Nanobody designs against an antibiotic biosynthesis monooxygenase from Gammaproteobacteria

Target sequence: MIIVHGIIPIKAAQRDKALDLARVMSEATQTEDGCISYEFYVGLRDPNTLILLQEWENMEALAGHLRTDHMRVFLDELPNVLAGQVMTRRYAVQAEPEPAKETGSPPPIIH

Starting nanobody, numbered sequentially along the chain: EVQLVESGGGLVQAGGSLRLSCVASGIASFSPAMAWYRQPPGNERDWVATIFIGGAVYADSVKGRFTVSRDNAKNTLYLQMNSLEPEDTATYYCWDTLIEIWGQGTLVTVSS

Predicted structure:
């Protein structure tokens, strides 16, 4: 399983457009083969920071996601609403039956 | 074997210009988003710019002075740097988000 975590700063003046782009992107991505979950969240402290959490079955599914038409549309519009750097982290992990924050839980695998 | 190779660095006086290139080999194409980073001497790597399909975004410190562009037919990413300042002295790296590899870097030294 692959986890992708993104931090996406958006322009306050373009917030409605950014949320609409995120909603459309999320709906289209959730129909992809190998997509386990794909959701945008807003920050409590800064509502102009979007958090993107993605879960993919494998790297092939994630690579397929990067080639989709909805990804191209998203990346065409994204620079119009960005306030700065998009930061991402990618993790290869095994699913666990217990909460990940338990003391002694294995750390995320970083590649 | 996939490699990213930066070039075009050198010594330039303040107010001068340089154009950096990043050439990919061993792959058919760059990913949909490419970035430039820089590492000043003795410091951590800092983000400079990211180019997407629809345009680019820049760090505040370089807006209006630097322009990123790409030529997909040549698998080449460019960074045009104008109005260079001594604070721009760094090793410059390109980054491909899909391959997740760094180039070897090209040194830019801006003298006062």
């Amino acid at each position: 399983m692959i986890i992708v975590h993104g931090i996406i700063p958006i322009k306050a003046a373009q917030r409605d457009k950014a949320l609409d782009l995120a909603r459309v992107m999320s709906e289209a991505t959730q129909t992809e083969d190998g997509c386990i979950s794909y959701e945008f969240y807003v920050g409590l402290r800064d509502p102009n920071t979007l958090i993107l959490l993605q879960e993919w079955e494998n790297m092939e599914a994630l690579a397929g996601h990067l080639r989709t038409d909805h990804m191209r549309v998203f990346l065409d519009e994204l620079p119009n609403v960005l306030a700065g750097q998009v930061m991402t982290r990618r993790y290869a992990v095994q699913a666990e039956p217990e909460p990940a924050k338990e003391t002694g839980s294995p750390p995320p695998i970083i590649h | 074997e996939v490699q990213l190779v930066e070039s075009g660095g050198g010594l330039v006086q303040a107010g001068g210009s340089l154009r950096l290139s990043c050439v990919a080999s061993g792959i058919a194409s760059f990913s949909p988003a490419m970035a430039w980073y820089r590492q000043p001497p003795g410091n951590e790597r800092d983000w400079v710019a990211t180019i997407f399909i629809g345009g680019a975004v820049y760090a505040d410190s370089v807006k209006g002075r630097f322009t990123v562009s790409r030529d997909n037919a040549k698998n080449t990413l460019y960074l045009q740097m104008n109005s260079l300042e001594p604070e721009d002295t760094a090793t410059y790296y390109c980054w491909d988000t899909l391959i997740e590899i760094w180039g070897q870097g090209t040194l830019v030294t801006v003298s006062s």

All structures and binding effects here are predictions, drawn from computer-modelled interfaces rather than from measurement.

Variant 1. Grafting Phe52→His onto the starting design greatly loosens its predicted grip on the target. The binder's Phe52, in CDR2, packs against a hydrophobic patch formed by the target's Leu75, Leu78, Pro79 and Leu82. With histidine there, no reliable pose emerges. A smaller, more polar ring is probably a poor match for this surface.

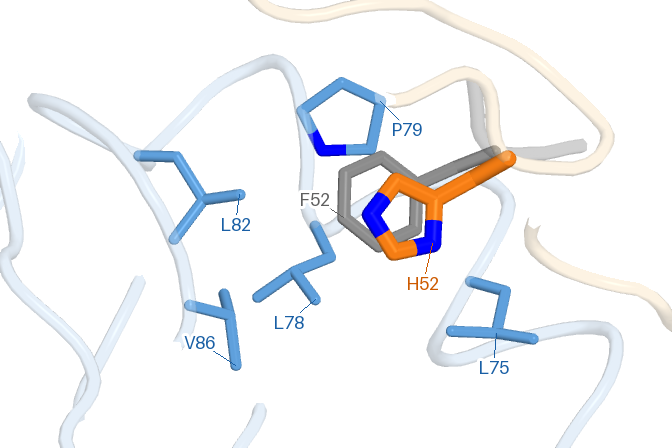
Phe52→His laid onto the earlier pose near the target's Leu75, Leu78, Pro79 and Leu82, with the old side chain gray, the new one orange and target residues blue. The close-ups each come from a single predicted structure, whose polar contacts are dashed; the discussion ignores those that don't recur across predictions.

Variant 2. After Phe52→Ser, Ile53→Lys and Gly55→Ala, the binder is expected to hold on far more loosely than the working design, which is still the starting sequence. Before these CDR2 edits, Ile53 rests on the target's Arg72, Leu75 and Asp76, and Gly55 grazes its Pro79. Afterwards the complex cannot be modelled with confidence. Losing two hydrophobic side chains is a plausible cause, though the edits cannot be separated.

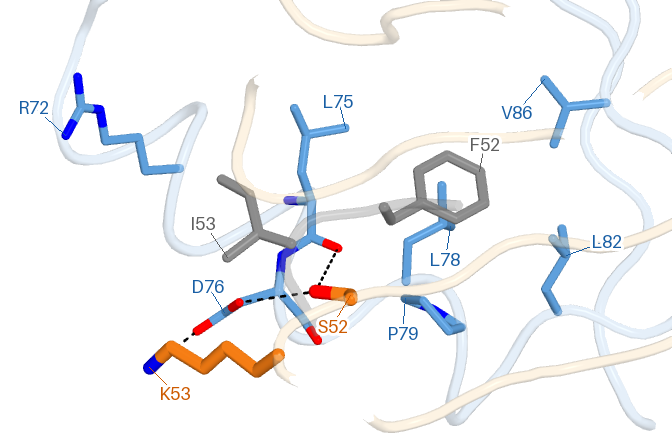
Phe52→Ser and Ile53→Lys beside the target's Arg72, Leu75, Asp76, Leu78, Pro79 and Leu82.

Variant 3. Predicted binding by the Gly55→Lys variant trails that of the working design. Where glycine only brushes the target's Pro79, lysine packs on it and hydrogen-bonds to the target's Asn80. The pose shifts, and the binder's Thr97 and Glu100 gain hydrogen bonds to the target's Thr88 and Arg89. However, the binder loses the Gly54 backbone bond to the target's Leu75, the Val57 contact with its Leu82 and the Glu100 salt bridge to its Arg90. These losses appear to outweigh the gains.

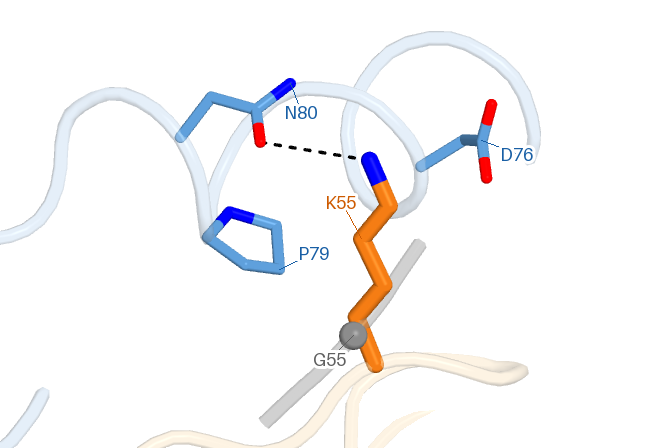
Gly55→Lys with the target's Asp76, Pro79 and Asn80.

Variant 4. For Ser29→Pro, Pro32→Tyr and Glu100→Arg together, the computed consequence is a large loss in binding. In the binder's CDR1, Ser29 has no steady contact and Pro32 packs on the target's Leu75, while Glu100 in CDR3 pairs with the target's Arg90. The variant finds no dependable pose. Placing one arginine opposite another could be repulsive, but either CDR1 edit may also contribute.

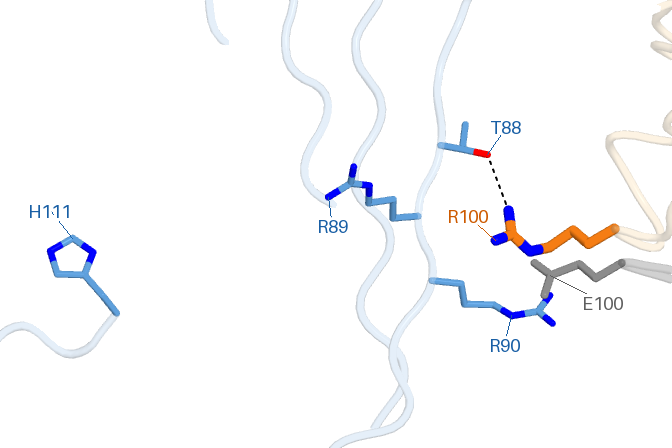
Glu100→Arg near the target's Thr88, Arg89, Arg90 and His111.

Variant 5. Carrying Phe52→Leu, Ile53→Tyr and Gly55→Pro, the nanobody is predicted to be a much weaker binder than the working design. The original residues lie along the target's helical surface between Arg72 and Pro79, and their replacements yield no convincing complex. All three new side chains can pack against nonpolar surfaces, which suggests that CDR2 also needs the right shape and backbone geometry.

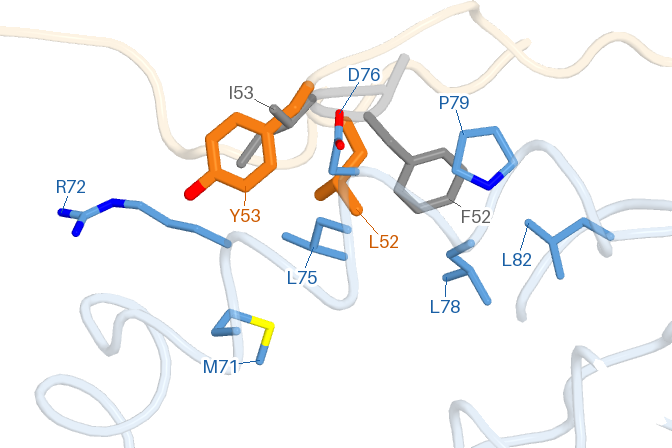
Phe52→Leu and Ile53→Tyr laid onto the earlier pose, near the target's Arg72, Leu75, Asp76, Leu78, Pro79 and Leu82.

Variant 6. Adding Pro32→Tyr, Gly54→Lys and Ile99→Arg to the working design sharply weakens its modelled grip. Beforehand, the binder's Pro32 and the backbone of its Gly54 both engage the target's Leu75, while Ile99 in CDR3 has no stable partner. The variant cannot be placed reliably, so no new contacts identify the harmful edit. It does share Tyr32 with variant 4, hinting that a bulky ring fits badly there.

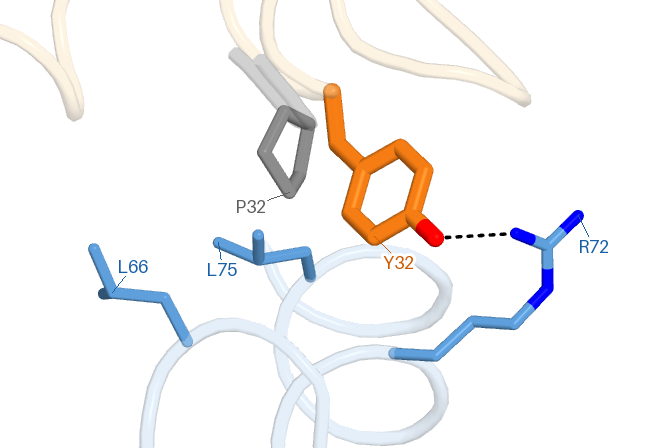
Pro32→Tyr with the target's Leu66, Arg72 and Leu75.

Variant 7. After Pro32→Ala, the binder is predicted to hold on about as tightly as the working design. Alanine only skims the target's Leu75, where proline packs against it, and the salt bridge from the binder's Glu100 to the target's Arg90 disappears. Neither contact seems essential, and position 32 apparently tolerates another small residue. The edit is not carried forward.

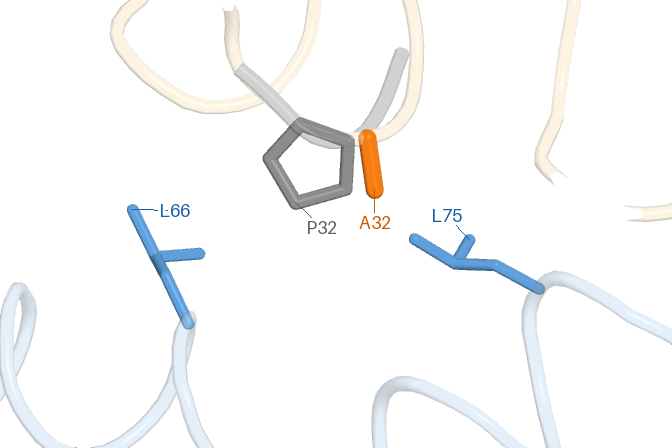
Pro32→Ala beside the target's Leu66 and Leu75.

Variant 8. Computed binding by the variant with Ile99→Arg and Glu100→Arg falls far short of the working design's. The binder's Ile99 has no steady contact to lose, but its Glu100 packs and pairs with the target's Arg90. With two arginines, no trustworthy pose is found. Since variant 7 does without that salt bridge, added positive charge or bulk near the target's Arg90 is a likelier explanation than the missing pair alone.

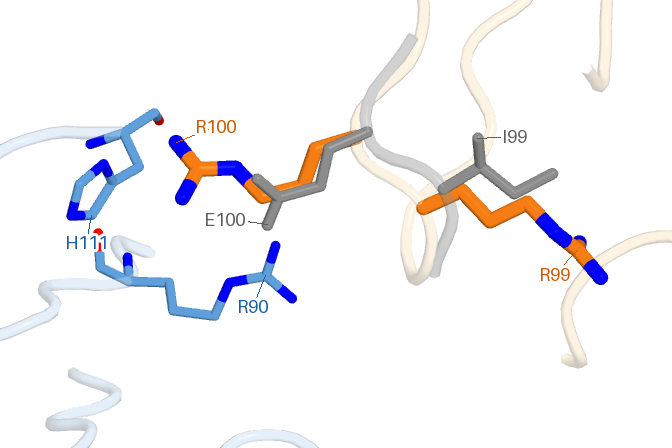
Ile99→Arg and Glu100→Arg laid onto the earlier pose, with the target's Arg90 and His111.

Variant 9. The predicted effect of Gly55→Asp on complex formation is a large loss. The binder's glycine sits at the edge of the target's Pro79, and with aspartate the model settles on no clear pose. A carboxylate offers little to a proline ring and may be repelled by the target's nearby Asp76. Taken with variant 3, this suggests that position 55 dislikes charge of either sign.

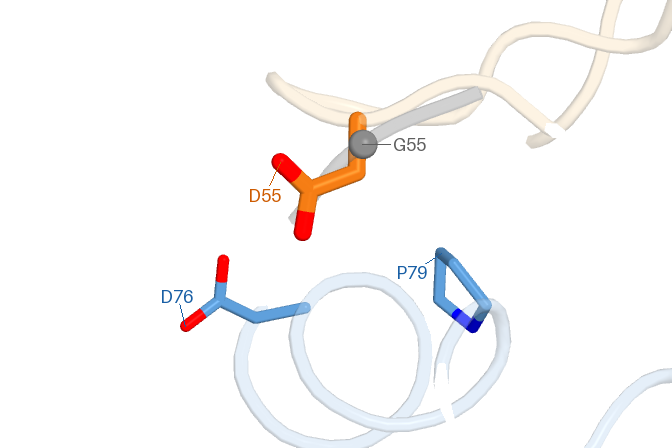
Gly55→Asp near the target's Asp76 and Pro79.

Variant 10. Carrying Gly54→Arg, Thr97→Ile and Glu100→Asp, the nanobody is expected to be a stronger binder than the working design. Arg54 trades glycine's backbone bond to the target's Leu75 for a salt bridge with its Asp76. In CDR3, where Thr97 has no steady contact, Ile97 packs on the target's Val86 and makes a backbone hydrogen bond to its Thr88. Asp100 gives up the salt bridge to the target's Arg90, but bonds to that residue's backbone and packs along the strand from Thr88 to Arg90. As the pose shifts, the binder's Ile27, Phe30 and Trp95 reach the target's Ala63, Arg67 and Met87, respectively, while Ile53 leaves the target's Asp76. A closer fit along the strand and the new charge pair may both help. All three edits enter the working design.

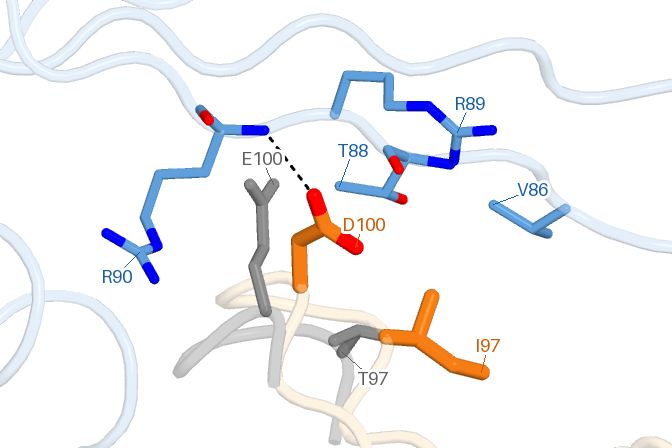
Thr97→Ile and Glu100→Asp with the target's Val86, Thr88, Arg89 and Arg90, the old binder laid onto the new pose.

Variant 11. Introducing Ile27→Asn into the new working design greatly loosens its computed grip. The binder's Ile27, in CDR1, packs on Met59 and Ala63 in a target helix, whereas asparagine makes no lasting contact. The binder's Phe30 also loses the target's Arg67, and its Phe52 loses the target's Leu78 and Leu82. Position 27 seems to be a hydrophobic anchor that a polar amide cannot supply.

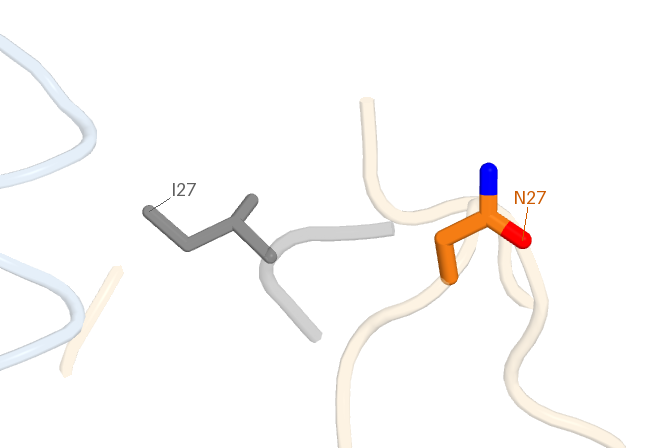
Ile27→Asn, with the old binder laid onto the new pose and no target residue close enough to draw.

Variant 12. After Phe30→Ile and Ile53→Pro, the binder is modelled as holding on more tightly than the working design. Ile30 drops phenylalanine's contact with the target's Arg67, and Pro53 keeps the target's Leu75 but loses its Arg72. Elsewhere, the binder's Ile101 gains packing on the target's Arg90, while Phe52 loses the target's Leu78 and Leu82. These contacts do not explain the gain. Proline may stiffen CDR2 usefully, but neither edit is tested alone. Both are carried forward.

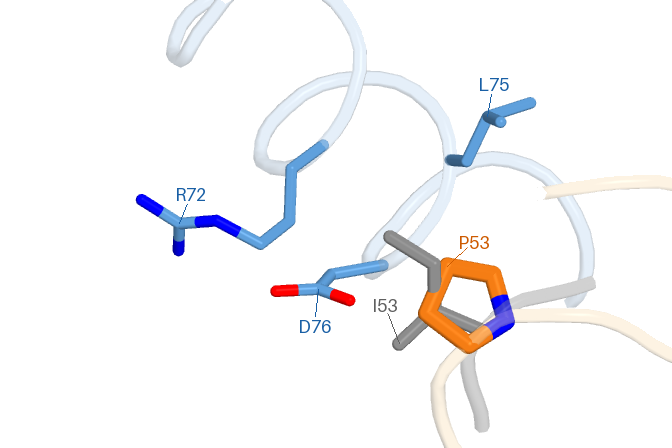
Ile53→Pro beside the target's Arg72, Leu75 and Asp76.

Variant 13. Predicted binding with Pro32→Tyr and Leu98→Tyr lags far behind that of the working design. The binder's Tyr32 keeps proline's contact with the target's Leu75 and adds its Arg67. In CDR3, Leu98 packs on the target's Leu66, Met71 and Leu75, whereas Tyr98 misses Leu75. The binder's Phe52 regains the target's Leu75, Leu78 and Leu82, but other links go: binder Ile27 to target Ala63, binder Ile99 to target Leu62, and the hydrogen bond from framework Trp47 to target Gln85. Two large rings may crowd this area and unseat the surrounding contacts.

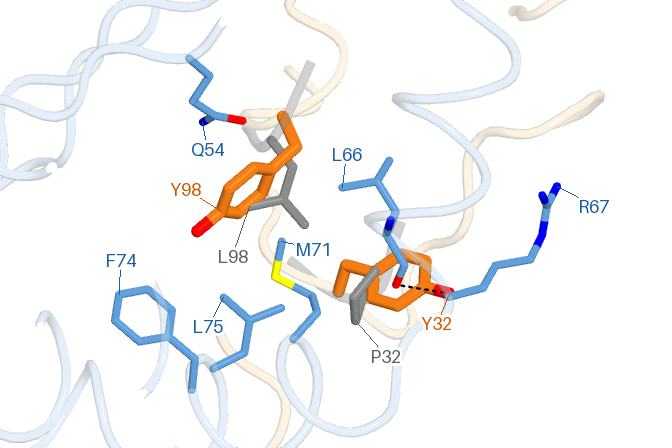
Pro32→Tyr and Leu98→Tyr among the target's Leu66, Arg67, Met71, Phe74 and Leu75.

Variant 14. For Phe52→Val, the computed result is a large loss in binding. The binder's Phe52 now packs only on the target's Pro79, and valine has no steady contact at all. The binder's Val2 picks up the target's Met59, and the hydrogen bond to the target's Gln85 passes from the binder's Trp47 to its Tyr37. The binder's Ile97 also comes off the target's Val86. Valine is nonpolar, so the reach and shape of the phenyl ring probably matter too.

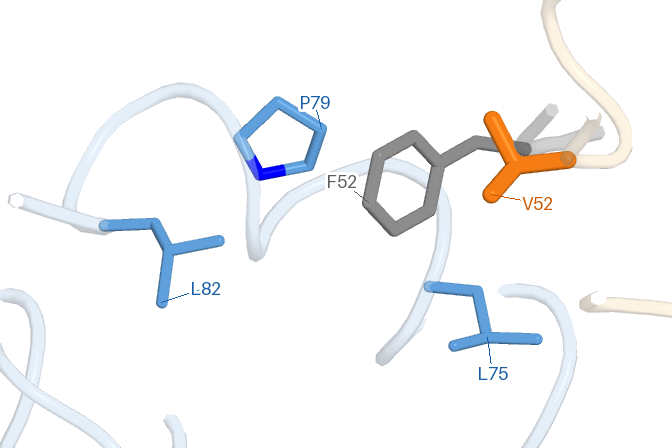
Phe52→Val with the target's Leu75, Pro79 and Leu82.

Variant 15. Carrying Gly55→Ile, the nanobody is predicted to be a stronger binder than the working design. The binder's Gly55 has no stable contact in this pose, whereas isoleucine packs on the target's Pro79, and the binder's Pro53 gains the target's Arg72. An uncharged, nonpolar side chain seems to suit the proline ring better than lysine or aspartate, although those were tried in an earlier design. The edit joins the working design.

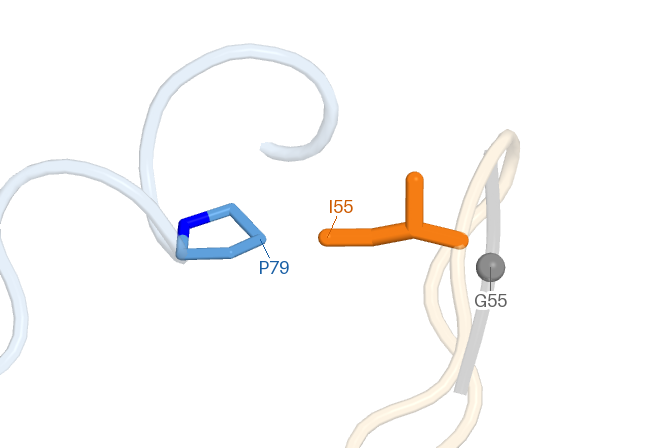
Gly55→Ile beside the target's Pro79.

Variant 16. Grafting Ile27→Leu and Arg54→Lys onto the working design leaves its predicted grip about the same. The binder's Leu27 touches the target's Ala63 more lightly than isoleucine does, and Lys54 preserves arginine's packing and salt bridge with the target's Asp76. The binder's Pro53 loses the target's Arg72. Keeping one position hydrophobic and the other positive appears sufficient, but neither edit is retained.

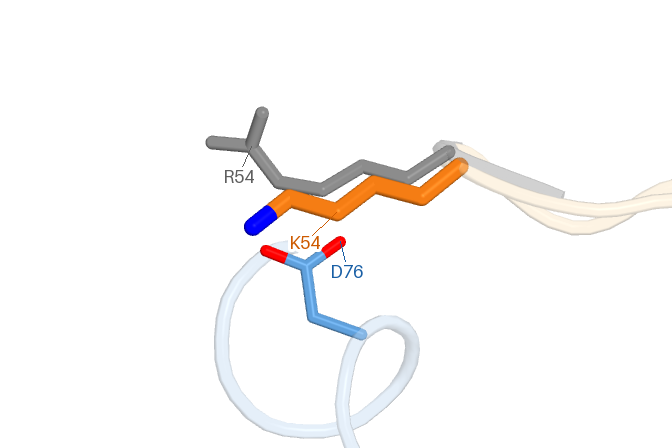
Arg54→Lys with the target's Asp76.

Variant 17. After Thr50→Lys, the binder is expected to hold on much more loosely than the working design. Thr50, in CDR2, only grazes Gln85 in a target loop, while lysine hydrogen-bonds to it. The binder's Trp47 then loses both its hydrogen bond and its packing with that glutamine, and Ile97 loses the target's Val86. A new contact between the binder's Ala28 and the target's Arg67 does not compensate. Lysine seems to displace a better partner for the glutamine.

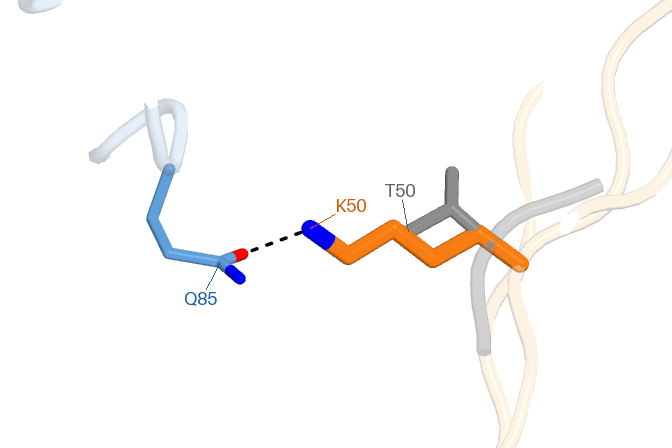
Thr50→Lys beside the target's Gln85.

The best design overall is variant 15, which carries Phe30→Ile, Ile53→Pro, Gly54→Arg, Gly55→Ile, Thr97→Ile and Glu100→Asp. It is predicted to bind far better than the starting nanobody, with a confidently modelled interface.

Final sequence: EVQLVESGGGLVQAGGSLRLSCVASGIASISPAMAWYRQPPGNERDWVATIFPRIAVYADSVKGRFTVSRDNAKNTLYLQMNSLEPEDTATYYCWDILIDIWGQGTLVTVSS

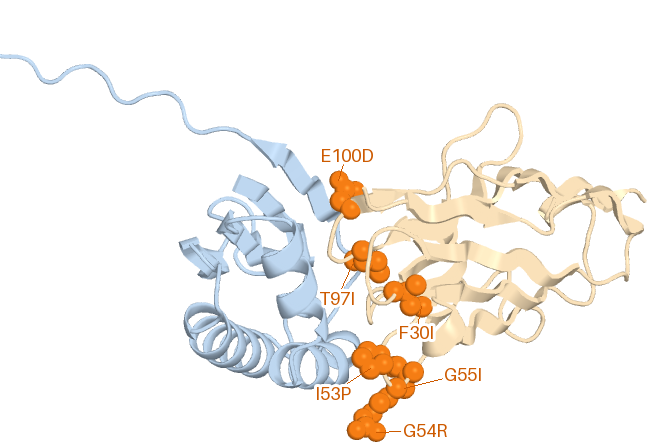
The whole final complex, with the target pale blue, the binder pale orange and side chains that differ from the start shown as orange spheres.

On the target's helical face, the predictions favor closely fitted nonpolar side chains. The binder's Phe52 and Ile55 cover the target's Pro79, its Pro32, Ala33, Pro53 and Leu98 gather around the target's Leu75, and its Leu98 and Ile99 meet the target's Leu66. Binder position 27 favors isoleucine, or perhaps leucine, near the target's Ala63, and position 32 a small residue. Arginine or lysine at binder position 54 complements the target's Asp76.

Along the target's strand, the predictions favor packing and backbone hydrogen bonds from CDR3. The binder's Trp95 covers the target's Met87, Ile97 bonds to its Thr88, and Ile99 and Asp100 bond to its Arg90, with no salt bridge apparently required. The binder's Trp47 holds the target's Gln85 just ahead of this strand.

The predictions argue against replacing the binder's Phe52, or placing asparagine at position 27, lysine at 50 or a charge at 55. Tyrosine at binder positions 32 and 98 and arginine at 99 and 100 also look unfavorable, although they were tried only alongside other edits.